# Reading a nanobody interface on an Arm DNA-binding domain

The target is an Arm DNA-binding domain-containing protein from Tannerellaceae.

Target sequence: MKSTFSVIFYLKRQVVKKDGTVSVMGRITVDGSQTQFSCKLTVDPKLWDTKGGRVTGKSTAALEANRLLVDAHTHQQALSGNHGA

Starting nanobody, numbered sequentially along the chain: EVQLVESGGGLVQPGGSLRLSCAASGRTSSLFSMAWFRQAPGQEREFVAGIILSVGRTLYADSVRGRFTNSRDNSKNTLYLQMNSLRAEDTAVYYCAAAKEFNVTTVYSAEGYDYWGQGTLVTVSS

Co-folded model of the target and the binder:
């Protein structure tokens, strides 16, 4: 394998919104170079699984948020595959 | 910067159907989601149906699931609400709303939405 690619999801805990929620960020690493992007998603930090990089719980909103994170990962992987393949 | 204009409200008999439209204009590329809310007199705005614009995935309040269908025309930035099997309890002012982000805590609440239309009245009466 000649190229490496990863995406992780994390909270931008430095900036807490008025309602107490925090923005979810993605970090892309391609061959050691990193960039960040907004997932356009905000969450109560109490509902965030830091190790898993996902929203906890079984509510419809939580399940949809996690589907959005999977979509973001797949999108970034496709962009990287066109670059690294 | 984003304007939302609802149309299609009116008077309809119980069991009838009505289709609402919400035309979005302005900086619509900044939008992540759109939704319909409704407000009956003396009540707070209630989430009805929503759509995540990037993937077209729809969300419904339990009270309307199976009767209402949310859809959109991507080429025109227009959100539709097809309302079937209408009941007197569906009588309300219906509002179109839009958000720049998906907020897990407030996606079903008015606080989660950045832009609002002026509303269209739906009356279900025999």
């Amino acid at each position: 394998m000649k190229s490496t690619f990863s995406v992780i999801f994390y909270l931008k805990r430095q900036v807490v919104k008025k309602d107490g929620t925090v923005s979810v960020m993605g970090r892309i690493t391609v061959d050691g170079s990193q960039t960040q992007f907004s997932c356009k998603l905000t969450v109560d930090p109490k509902l965030w699984d830091t190790k898993g990089g996902r929203v906890t719980g079984k509510s419809t909103a939580a399940l949809e948020a996690n589907r959005l994170l999977v979509d973001a990962h797949t999108h970034q992987q496709a962009l990287s595959g066109n670059h690294g393949a | 910067e984003v304007q939302l204009v609802e149309s299609g409200g009116g008077l309809v008999q119980p069991g009838g159907s009505l289709r609402l439209s919400c035309a979005a204009s302005g900086r619509t590329s900044s939008l992540f989601s759109m939704a319909w809310f409704r407000q009956a007199p003396g009540q707070e705005r209630e989430f009805v149906a929503g759509i995540i614009l990037s993937v077209g995935r729809t969300l419904y309040a339990d009270s309307v699931r199976g009767r209402f269908t949310n859809s959109r025309d991507n080429s025109k930035n227009t959100l539709y609400l097809q309302m079937n099997s209408l009941r007197a309890e569906d009588t309300a002012v219906y509002y179109c709303a839009a958000a720049k982000e998906f907020n897990v805590t407030t996606v079903y609440s008015a606080e989660g939405y950045d832009y609002w239309g002026q509303g269209t009245l739906v009356t279900v009466s025999s």

Every structure and every outcome below was computed, not measured: binding effects were judged from predicted complexes and how well their interfaces scored.

## The CDR3 loop beside Lys40 and Thr42

The first candidate changed two CDR3 residues of the starting design, p.Asn103Ala and p.Thr106Pro. The binder's Asn103 hydrogen-bonded to the target's Asp19 and Thr42, while Thr106 only grazed Asp19. Predicted affinity decreased sharply, so the starting design remained the reference. The model could not place either new residue dependably. Alanine has no polar side-chain group to replace asparagine's hydrogen bonds, which may have contributed, but the two mutations were never separated.

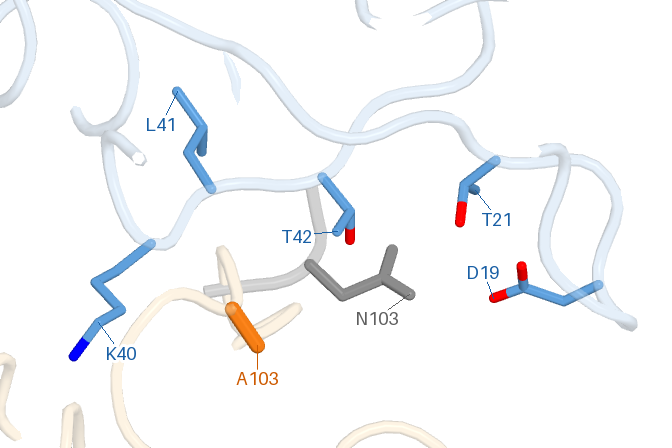
Close-up of p.Asn103Ala laid onto the earlier design's pose, with the old side chain gray, the new one orange and target residues Asp19, Thr21, Lys40, Leu41 and Thr42 blue. Each close-up shows one of several predicted models, with close polar atoms joined by dashes; only those that persist from model to model count as bonds in the text.

The next candidate carried one mutation, p.Glu101His. In the reference, Glu101 formed a salt bridge with the target's Lys17 and lay against Lys40, so a negative charge sat between two positive ones. Predicted affinity decreased sharply again, and no reliable position emerged for His101. The likely reason is charge: histidine is mostly neutral at physiological pH and cannot replace glutamate's attraction to lysine.

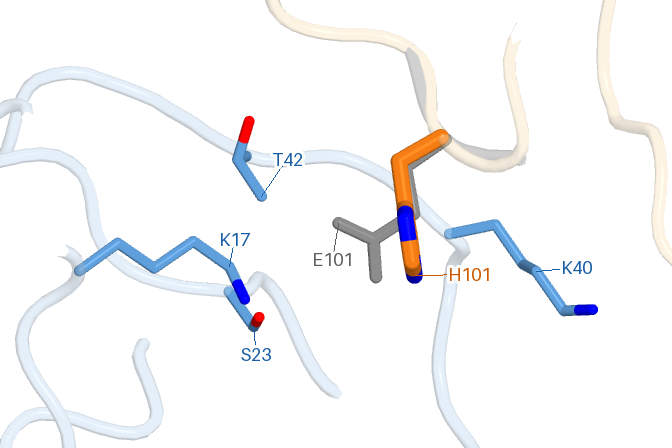
Close-up of p.Glu101His with target residues Lys17, Ser23, Lys40 and Thr42.

Then came p.Phe102Leu, another single mutation. Phe102 was making backbone hydrogen bonds with the target's Lys40 and Thr42, while its ring touched Leu41, Glu64, Ala65 and Leu68. Leucine is also greasy, so the test was one of shape and size. Predicted affinity fell by a large margin, and the contacts of Leu102 could not be read with confidence. Leucine is smaller and lacks the flat aromatic ring, so it probably covers this nonpolar patch less well.

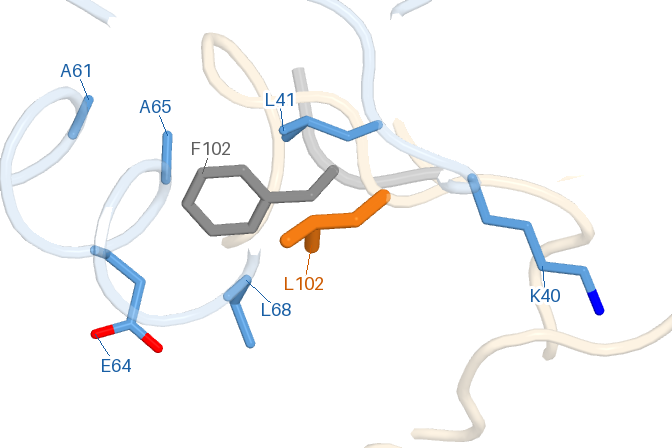
Close-up of p.Phe102Leu with target residues Lys40, Leu41, Ala61, Glu64, Ala65 and Leu68.

## CDR2 and the Thr21 to Asp44 edge

One candidate combined a CDR2 mutation, p.Leu59Asp, with a CDR3 mutation, p.Thr105Ile. Both original residues sat at the margins: Leu59 made slight contact with the target's Thr60 and Glu64, and Thr105 with Thr21 and Asp44. Predicted affinity nevertheless dropped steeply, with neither replacement settling into a trustworthy pose. Asp59 would bring a negative charge near the target's Glu64, a plausible source of repulsion. How much Ile105 contributed cannot be told.

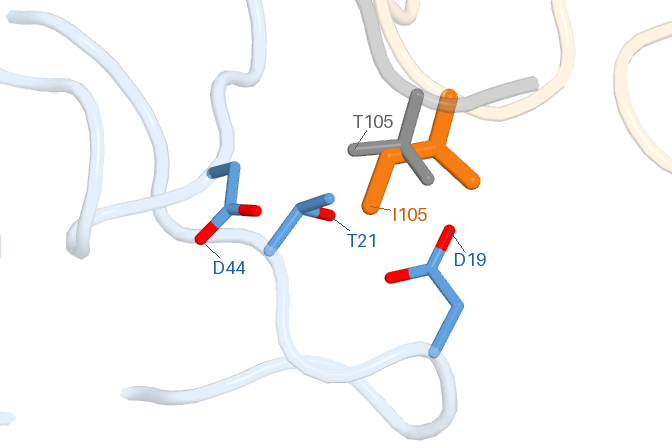
Close-up of p.Thr105Ile with target residues Asp19, Thr21 and Asp44.

Another pair, p.Lys100Pro and p.Thr105Pro, put two prolines into CDR3. Lys100 had little more than passing contact with the target's Lys40, and Thr105 was still at the edge near Thr21 and Asp44. This time predicted affinity increased, and both mutations were carried forward in a new reference. Pro100 touched Lys40 as lightly as before, whereas Pro105 now lay against Thr21 and Val43. Leu59 moved into firmer contact with Glu64, although Ile52 lost its contact there and Asn103 its hydrogen bond to Asp19. Proline's nonpolar side chain may suit Val43 better than threonine's polar one, but the gain belongs to the pair.

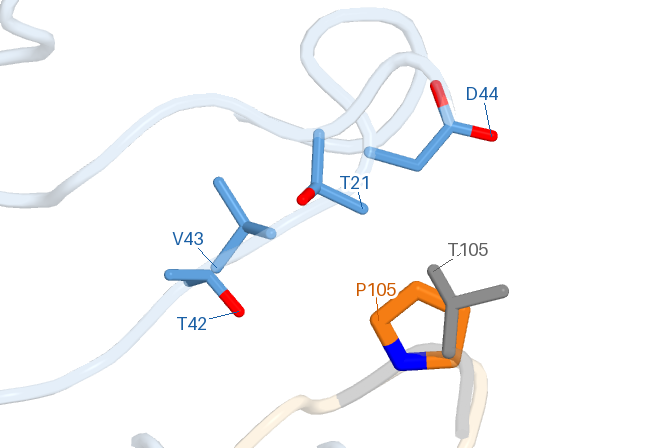
Close-up of p.Thr105Pro with target residues Thr21, Thr42, Val43 and Asp44.

## Glu101 and Phe102 against Lys17 and the helix

Starting from that reference, a candidate paired p.Pro100Tyr with p.Glu101Asp. Pro100 still only brushed the target's Lys40; Glu101 held its salt bridge with Lys17 and also touched Lys40 and Thr42. Aspartate keeps the negative charge on a shorter side chain. Predicted affinity decreased sharply, and the reference stayed in place. Neither new residue could be positioned with confidence. The shorter acid may reach Lys17 less well, but the bulky Tyr100 arrived with it, so the cause remains open.

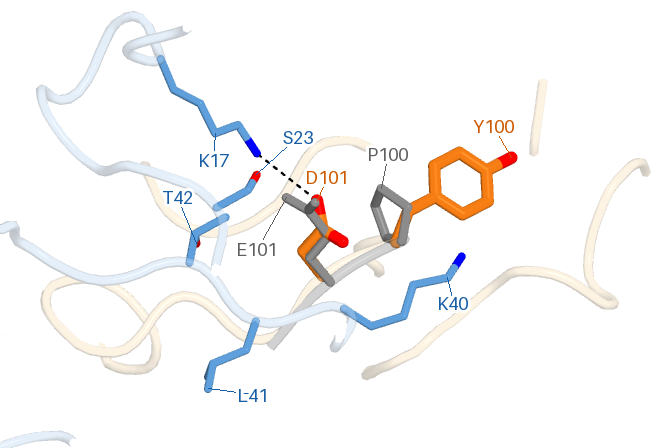
Close-up of p.Pro100Tyr and p.Glu101Asp with target residues Lys17, Ser23, Lys40, Leu41 and Thr42.

A single mutation at the same site, p.Glu101Lys, reversed the charge altogether. The residue being replaced was the one bridged to the target's Lys17 and resting near Lys40 and Thr42. The predicted loss of affinity was large, and the model offered no dependable contacts for Lys101. Here the inference is simple: a positive side chain would face two positive lysines, exchanging attraction for repulsion.

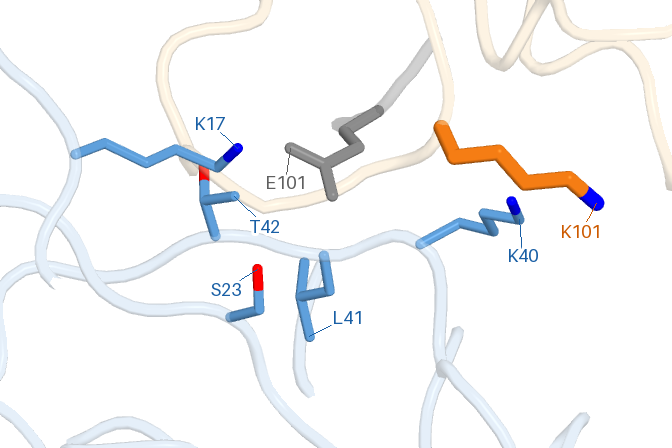
Close-up of p.Glu101Lys laid onto the earlier design's pose, with target residues Lys17, Ser23, Lys40, Leu41 and Thr42.

The following candidate joined p.Phe102Tyr to p.Val107Leu. Phe102 kept its backbone hydrogen bonds with the target's Lys40 and Thr42 and its ring contacts with Leu41, Ala65 and Leu68; Val107 lay against Ala61. Both changes look mild on paper, one adding a hydroxyl and the other a little bulk. Predicted affinity dropped markedly all the same, and neither side chain had a reliable pose. A polar hydroxyl could be unwelcome beside Leu41 and Leu68, though the larger Leu107 might equally be responsible.

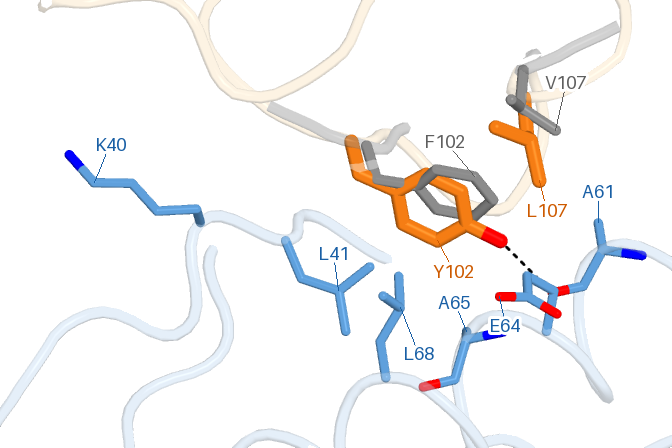
Close-up of p.Phe102Tyr and p.Val107Leu with target residues Lys40, Leu41, Ala61, Glu64, Ala65 and Leu68.

## Position 104 and its neighbors near Ala61

Attention now moved to p.Val104Phe, tested alone. Val104 made a backbone hydrogen bond with the target's Thr42, and its small side chain touched Thr42, Val43 and Ala61. Predicted affinity increased, and Phe104 joined the two prolines in the new reference. The backbone now hydrogen-bonded with both Thr42 and Asp44, while the ring contacted Leu47, Val55, Ala61 and Ala62. Nearby, Phe102 gained contact with Ala61, and Asn103 a hydrogen bond to Lys17. The larger nonpolar side chain probably helped by covering more of the target's greasy surface.

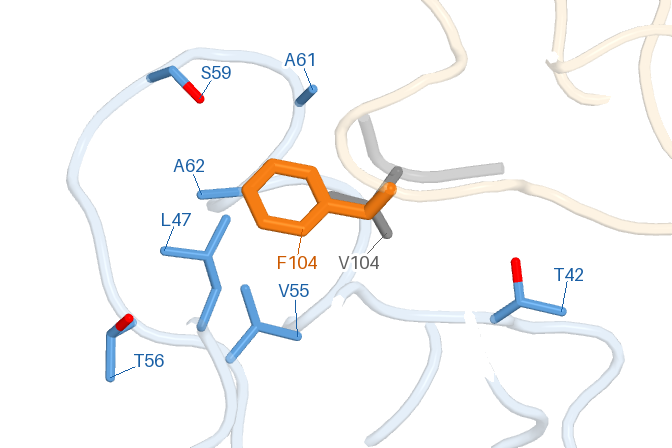
Close-up of p.Val104Phe with target residues Thr42, Leu47, Val55, Thr56, Ser59, Ala61 and Ala62.

A double mutation, p.Phe102Lys and p.Phe104His, then replaced both aromatic residues with more polar ones. Between them, the two phenylalanines touched the target's Leu41, Ala61, Ala65 and Leu68 on one side and Leu47, Val55 and Ala62 on the other. Predicted affinity decreased sharply, and no confident contacts were left to describe at either position. Placing a charged lysine and a polar histidine against largely nonpolar surface is a likely cause, although the two effects cannot be divided.

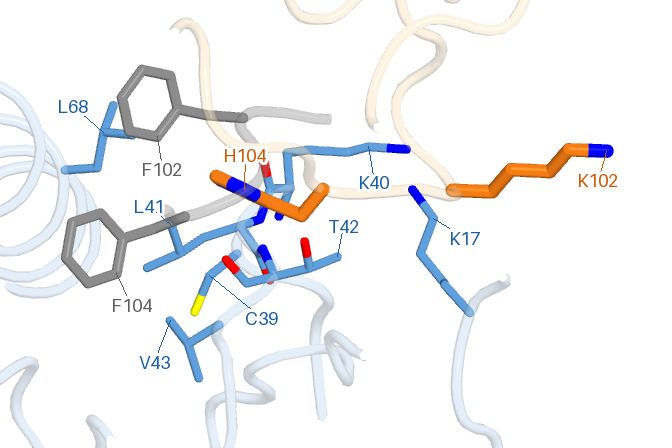
Close-up of p.Phe102Lys and p.Phe104His laid onto the earlier design's pose, with target residues Lys17, Cys39, Lys40, Leu41, Thr42, Val43 and Leu68.

Just along the loop, p.Val107Ala trimmed a residue that now made only faint contact with the target's Ala61. Predicted affinity fell far below the reference. Ala107 had no steady contact with the target, and its neighbors shifted: Phe104 gained Val43 and Ala65, while Phe102 lost Ala61 and Pro105 lost Leu47. Alanine is smaller than valine, but such a minor contact does not account for so large a drop.

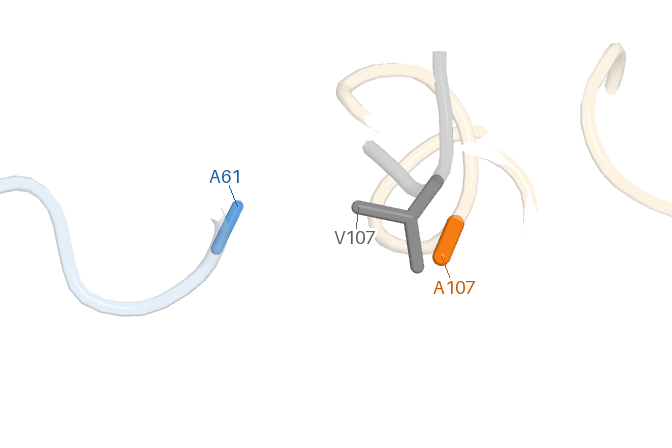
Close-up of p.Val107Ala with target residue Ala61.

Two arginines came next, in p.Tyr108Arg and p.Gly112Arg. The side chain of Tyr108 hydrogen-bonded to the backbone of the target's Ala61 and also lay against that residue; Gly112 was barely within reach of Asp19. The candidate's predicted affinity was much lower, with both arginines lacking a credible placement. Losing tyrosine's aromatic ring beside Ala61 may have mattered, but a bulky charged residue replaced glycine at the same time.

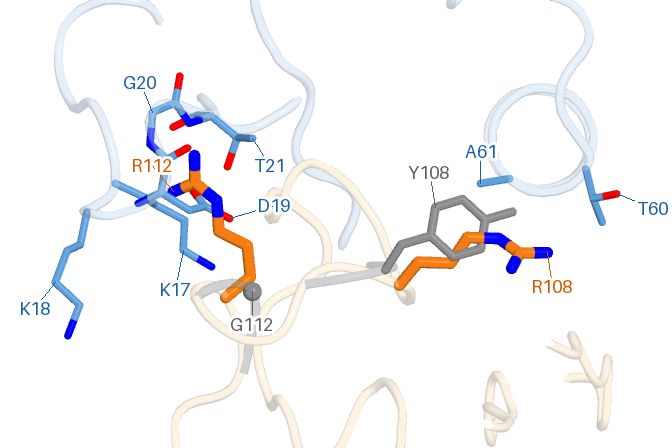
Close-up of p.Tyr108Arg and p.Gly112Arg laid onto the earlier design's pose, with target residues Lys17, Lys18, Asp19, Gly20, Thr21, Thr60 and Ala61.

## Charged partners on the helix and in CDR3

One candidate altered both ends of the interface's charge pattern, with p.Arg57Tyr in CDR2 and p.Glu101Gln in CDR3. Arg57 formed salt bridges with the target's Glu64 and Asp71, despite sitting close to the like-charged Arg67. Glu101 was paired with Lys17. Predicted affinity decreased sharply, and the new side chains had no well-defined pose. Both replacements are neutral, so the loss of opposite-charge attraction is a reasonable explanation, with no way to apportion it.

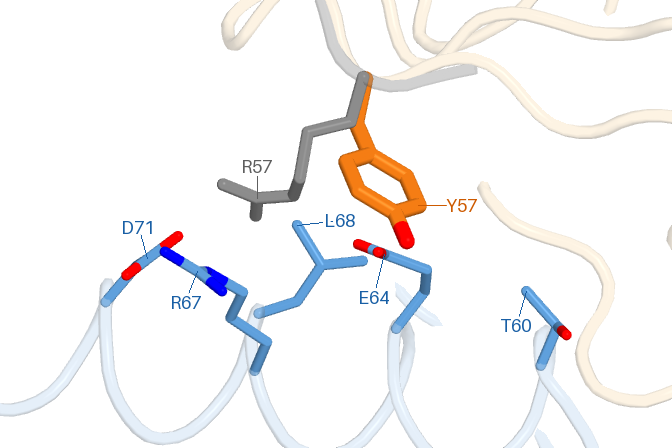
Close-up of p.Arg57Tyr laid onto the earlier design's pose, with target residues Thr60, Glu64, Arg67, Leu68 and Asp71.

Arg57 changed again in p.Arg57Gln, this time alongside p.Phe104Val, which restored the original valine. At stake were the salt bridges to the target's Glu64 and Asp71 and the ring's contacts with Leu47, Val55, Ala61 and Ala62. Predicted affinity dropped by a large amount. Gln57 still touched Glu64 but had no salt bridge, and Val104 kept its backbone hydrogen bonds with Thr42 and Asp44 while touching only Val43 and Ala61. Phe32 also lost Leu68. Lost charge and lost nonpolar contact both fit the result.

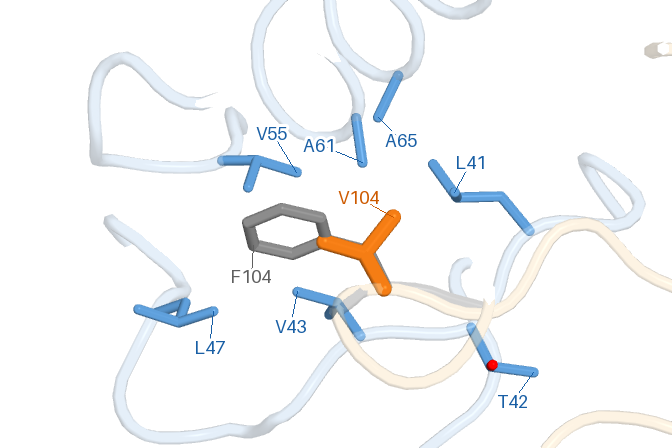
Close-up of p.Phe104Val with target residues Leu41, Thr42, Val43, Leu47, Val55, Ala61 and Ala65.

The neighboring residues Glu101 and Phe102 then changed together, in p.Glu101Asp and p.Phe102Ile. These were the acid bridged to the target's Lys17 and the ring set against Leu41, Ala61, Ala65 and Leu68. Each replacement preserved the general character, acidic or greasy, in a smaller form. Even so, the predicted affinity was far lower, and the pose of both residues was uncertain. Reduced size could explain it: a shorter reach toward lysine, a missing aromatic ring, or both.

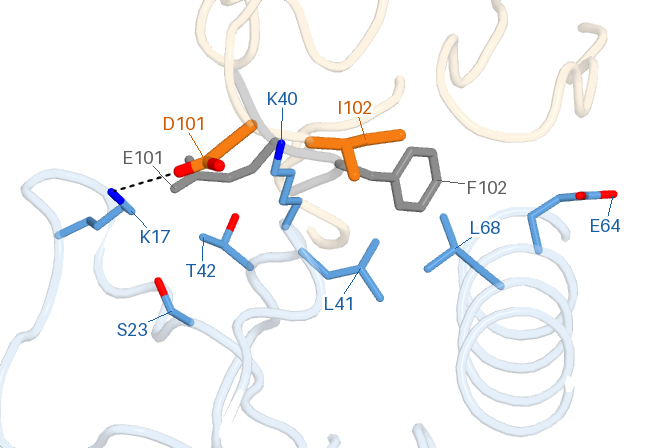
Close-up of p.Glu101Asp and p.Phe102Ile with target residues Lys17, Ser23, Lys40, Leu41, Thr42, Glu64 and Leu68.

## CDR1, CDR2 and the far side of CDR3

In CDR1, p.Phe32Leu was tried alone. Phe32 rested against the target's Lys40 and Leu68. Predicted affinity decreased sharply, and Leu32 could not be located with any certainty. As leucine is itself nonpolar, greasiness alone seems insufficient here; the aromatic ring's larger, flatter surface probably matters.

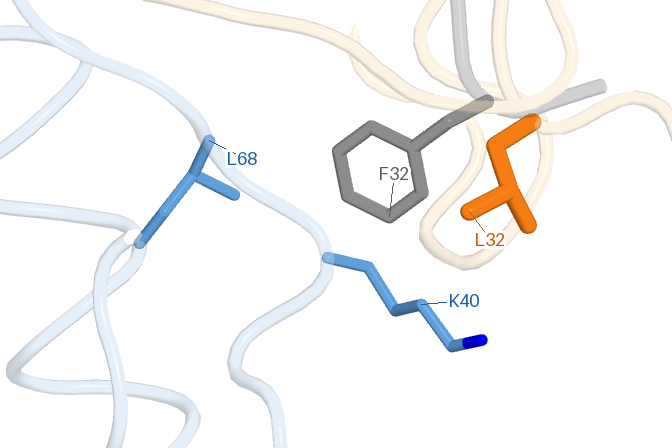
Close-up of p.Phe32Leu with target residues Lys40 and Leu68.

Back in CDR3, p.Phe104Trp and p.Pro105Arg were combined. Phe104 covered the target's Leu47, Val55, Ala61 and Ala62, and Pro105 touched Leu47 as well. Tryptophan offers a still larger aromatic surface, and arginine a positive charge. The outcome was a steep fall in predicted affinity, without a dependable pose for either residue. Trp104 may simply be too big for the space, but Arg105 could share the blame.

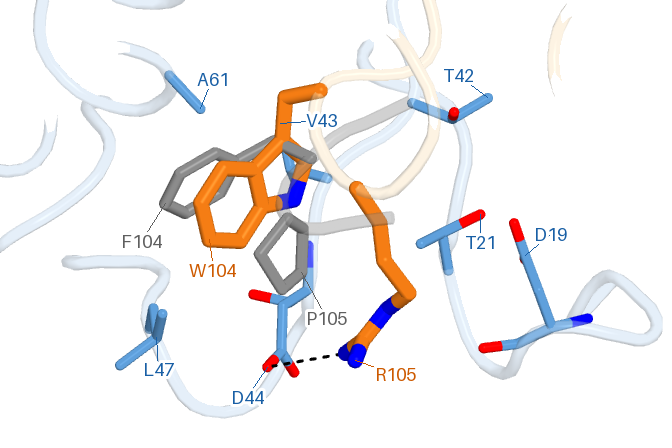
Close-up of p.Phe104Trp and p.Pro105Arg with target residues Asp19, Thr21, Thr42, Val43, Asp44, Leu47 and Ala61.

The CDR2 mutation p.Ile52Gln exchanged a greasy side chain for a polar one of similar length. Ile52 lay against the target's Glu64 and Leu68. Predicted affinity decreased, plainly but less drastically than in many earlier candidates. Gln52 kept both contacts, while nearby Arg57 lost its salt bridge with Asp71. A polar side chain is probably a poorer partner for Leu68, and the missing salt bridge may add to the cost.

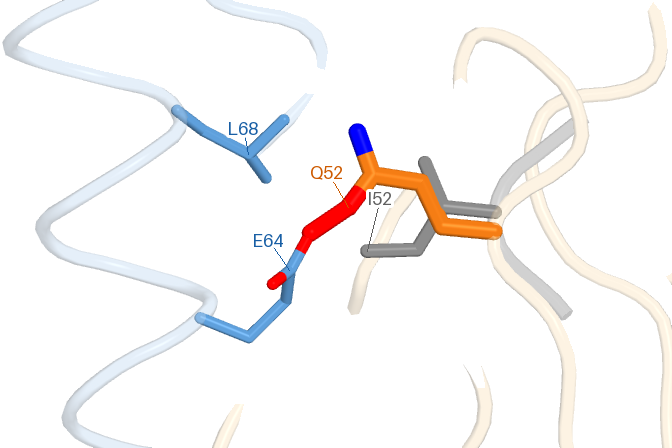
Close-up of p.Ile52Gln with target residues Glu64 and Leu68.

Another candidate paired p.Phe104Ile with p.Pro105Arg, again replacing the ring near the target's Leu47, Val55, Ala61 and Ala62 and the proline beside Leu47. Predicted affinity decreased, though not as severely as with Trp104 and the same arginine. Arg105 formed a salt bridge with Asp44, and its side chain hydrogen-bonded to the backbone of Asp19. Ile104 gained Val43 but lost Leu47, along with the backbone hydrogen bond to Asp44. The new polar contacts apparently did not make up for the losses, which included Phe102's contact with Ala61.

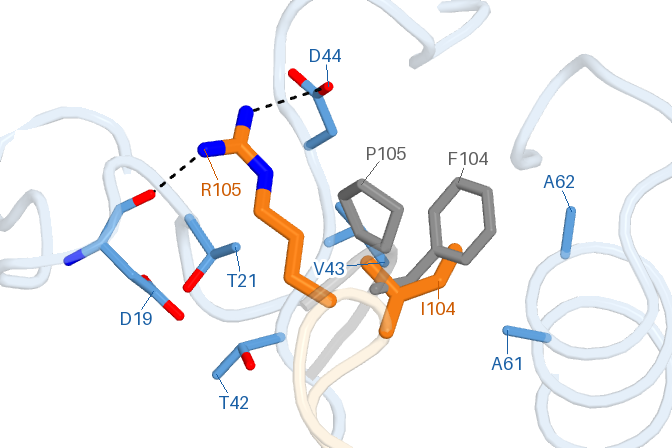
Close-up of p.Phe104Ile and p.Pro105Arg with target residues Asp19, Thr21, Thr42, Val43, Asp44, Ala61 and Ala62.

## The design that came through

The best design overall was therefore the reference carrying p.Lys100Pro, p.Val104Phe and p.Thr105Pro. Its predicted affinity was far higher than that of the starting nanobody, and its modelled interface was confident.

Final sequence: EVQLVESGGGLVQPGGSLRLSCAASGRTSSLFSMAWFRQAPGQEREFVAGIILSVGRTLYADSVRGRFTNSRDNSKNTLYLQMNSLRAEDTAVYYCAAAPEFNFPTVYSAEGYDYWGQGTLVTVSS

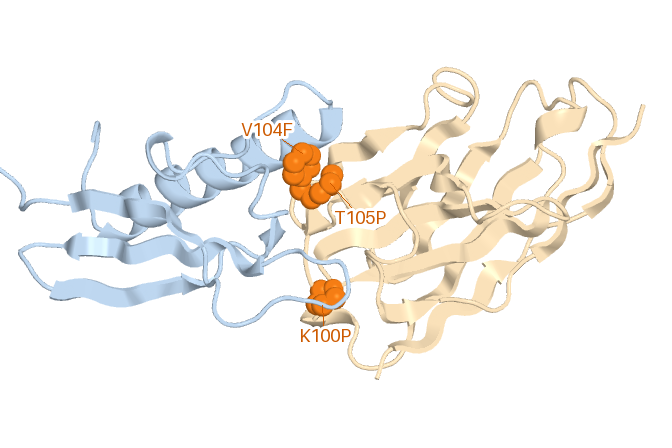
The whole final complex, with the target pale blue, the binder pale orange and the side chains that differ from the start shown as orange spheres.

## What this target wants from a binder

The predictions favor aromatic side chains at three positions. Phe32 and Phe102 sit against Leu68, with Phe102 also reaching Leu41, Ala61 and Ala65; leucine alone was costly at either site. At position 104, phenylalanine outperformed valine in a direct test, covering Leu47, Val55, Ala61 and Ala62. Bigger was not shown to be better there: beside Arg105, tryptophan fared worse than isoleucine.

Charge needs to be matched. Glu101 suits Lys17 and Lys40, and the single changes to histidine and lysine argue for keeping an acid. Aspartate also fared badly, but only in company with other mutations. Arg57 appears valuable opposite Glu64 and Asp71, though both of its replacements were tested in pairs.

Among the supporting positions, the predictions favor a nonpolar residue at 52 and valine at 107, even though the contacts do not explain why Val107 matters so much. Proline at 100 and 105 is favored as a pair, without showing which one helps. Keeping Asn103, Leu59 and Tyr108 is the cautious choice, since each was changed only alongside another mutation.

What to avoid, on this evidence, is a positive charge facing Lys17 and Lys40, polar groups against the Leu41 and Leu68 surface, and the assumption that a new salt bridge will repay lost nonpolar contact.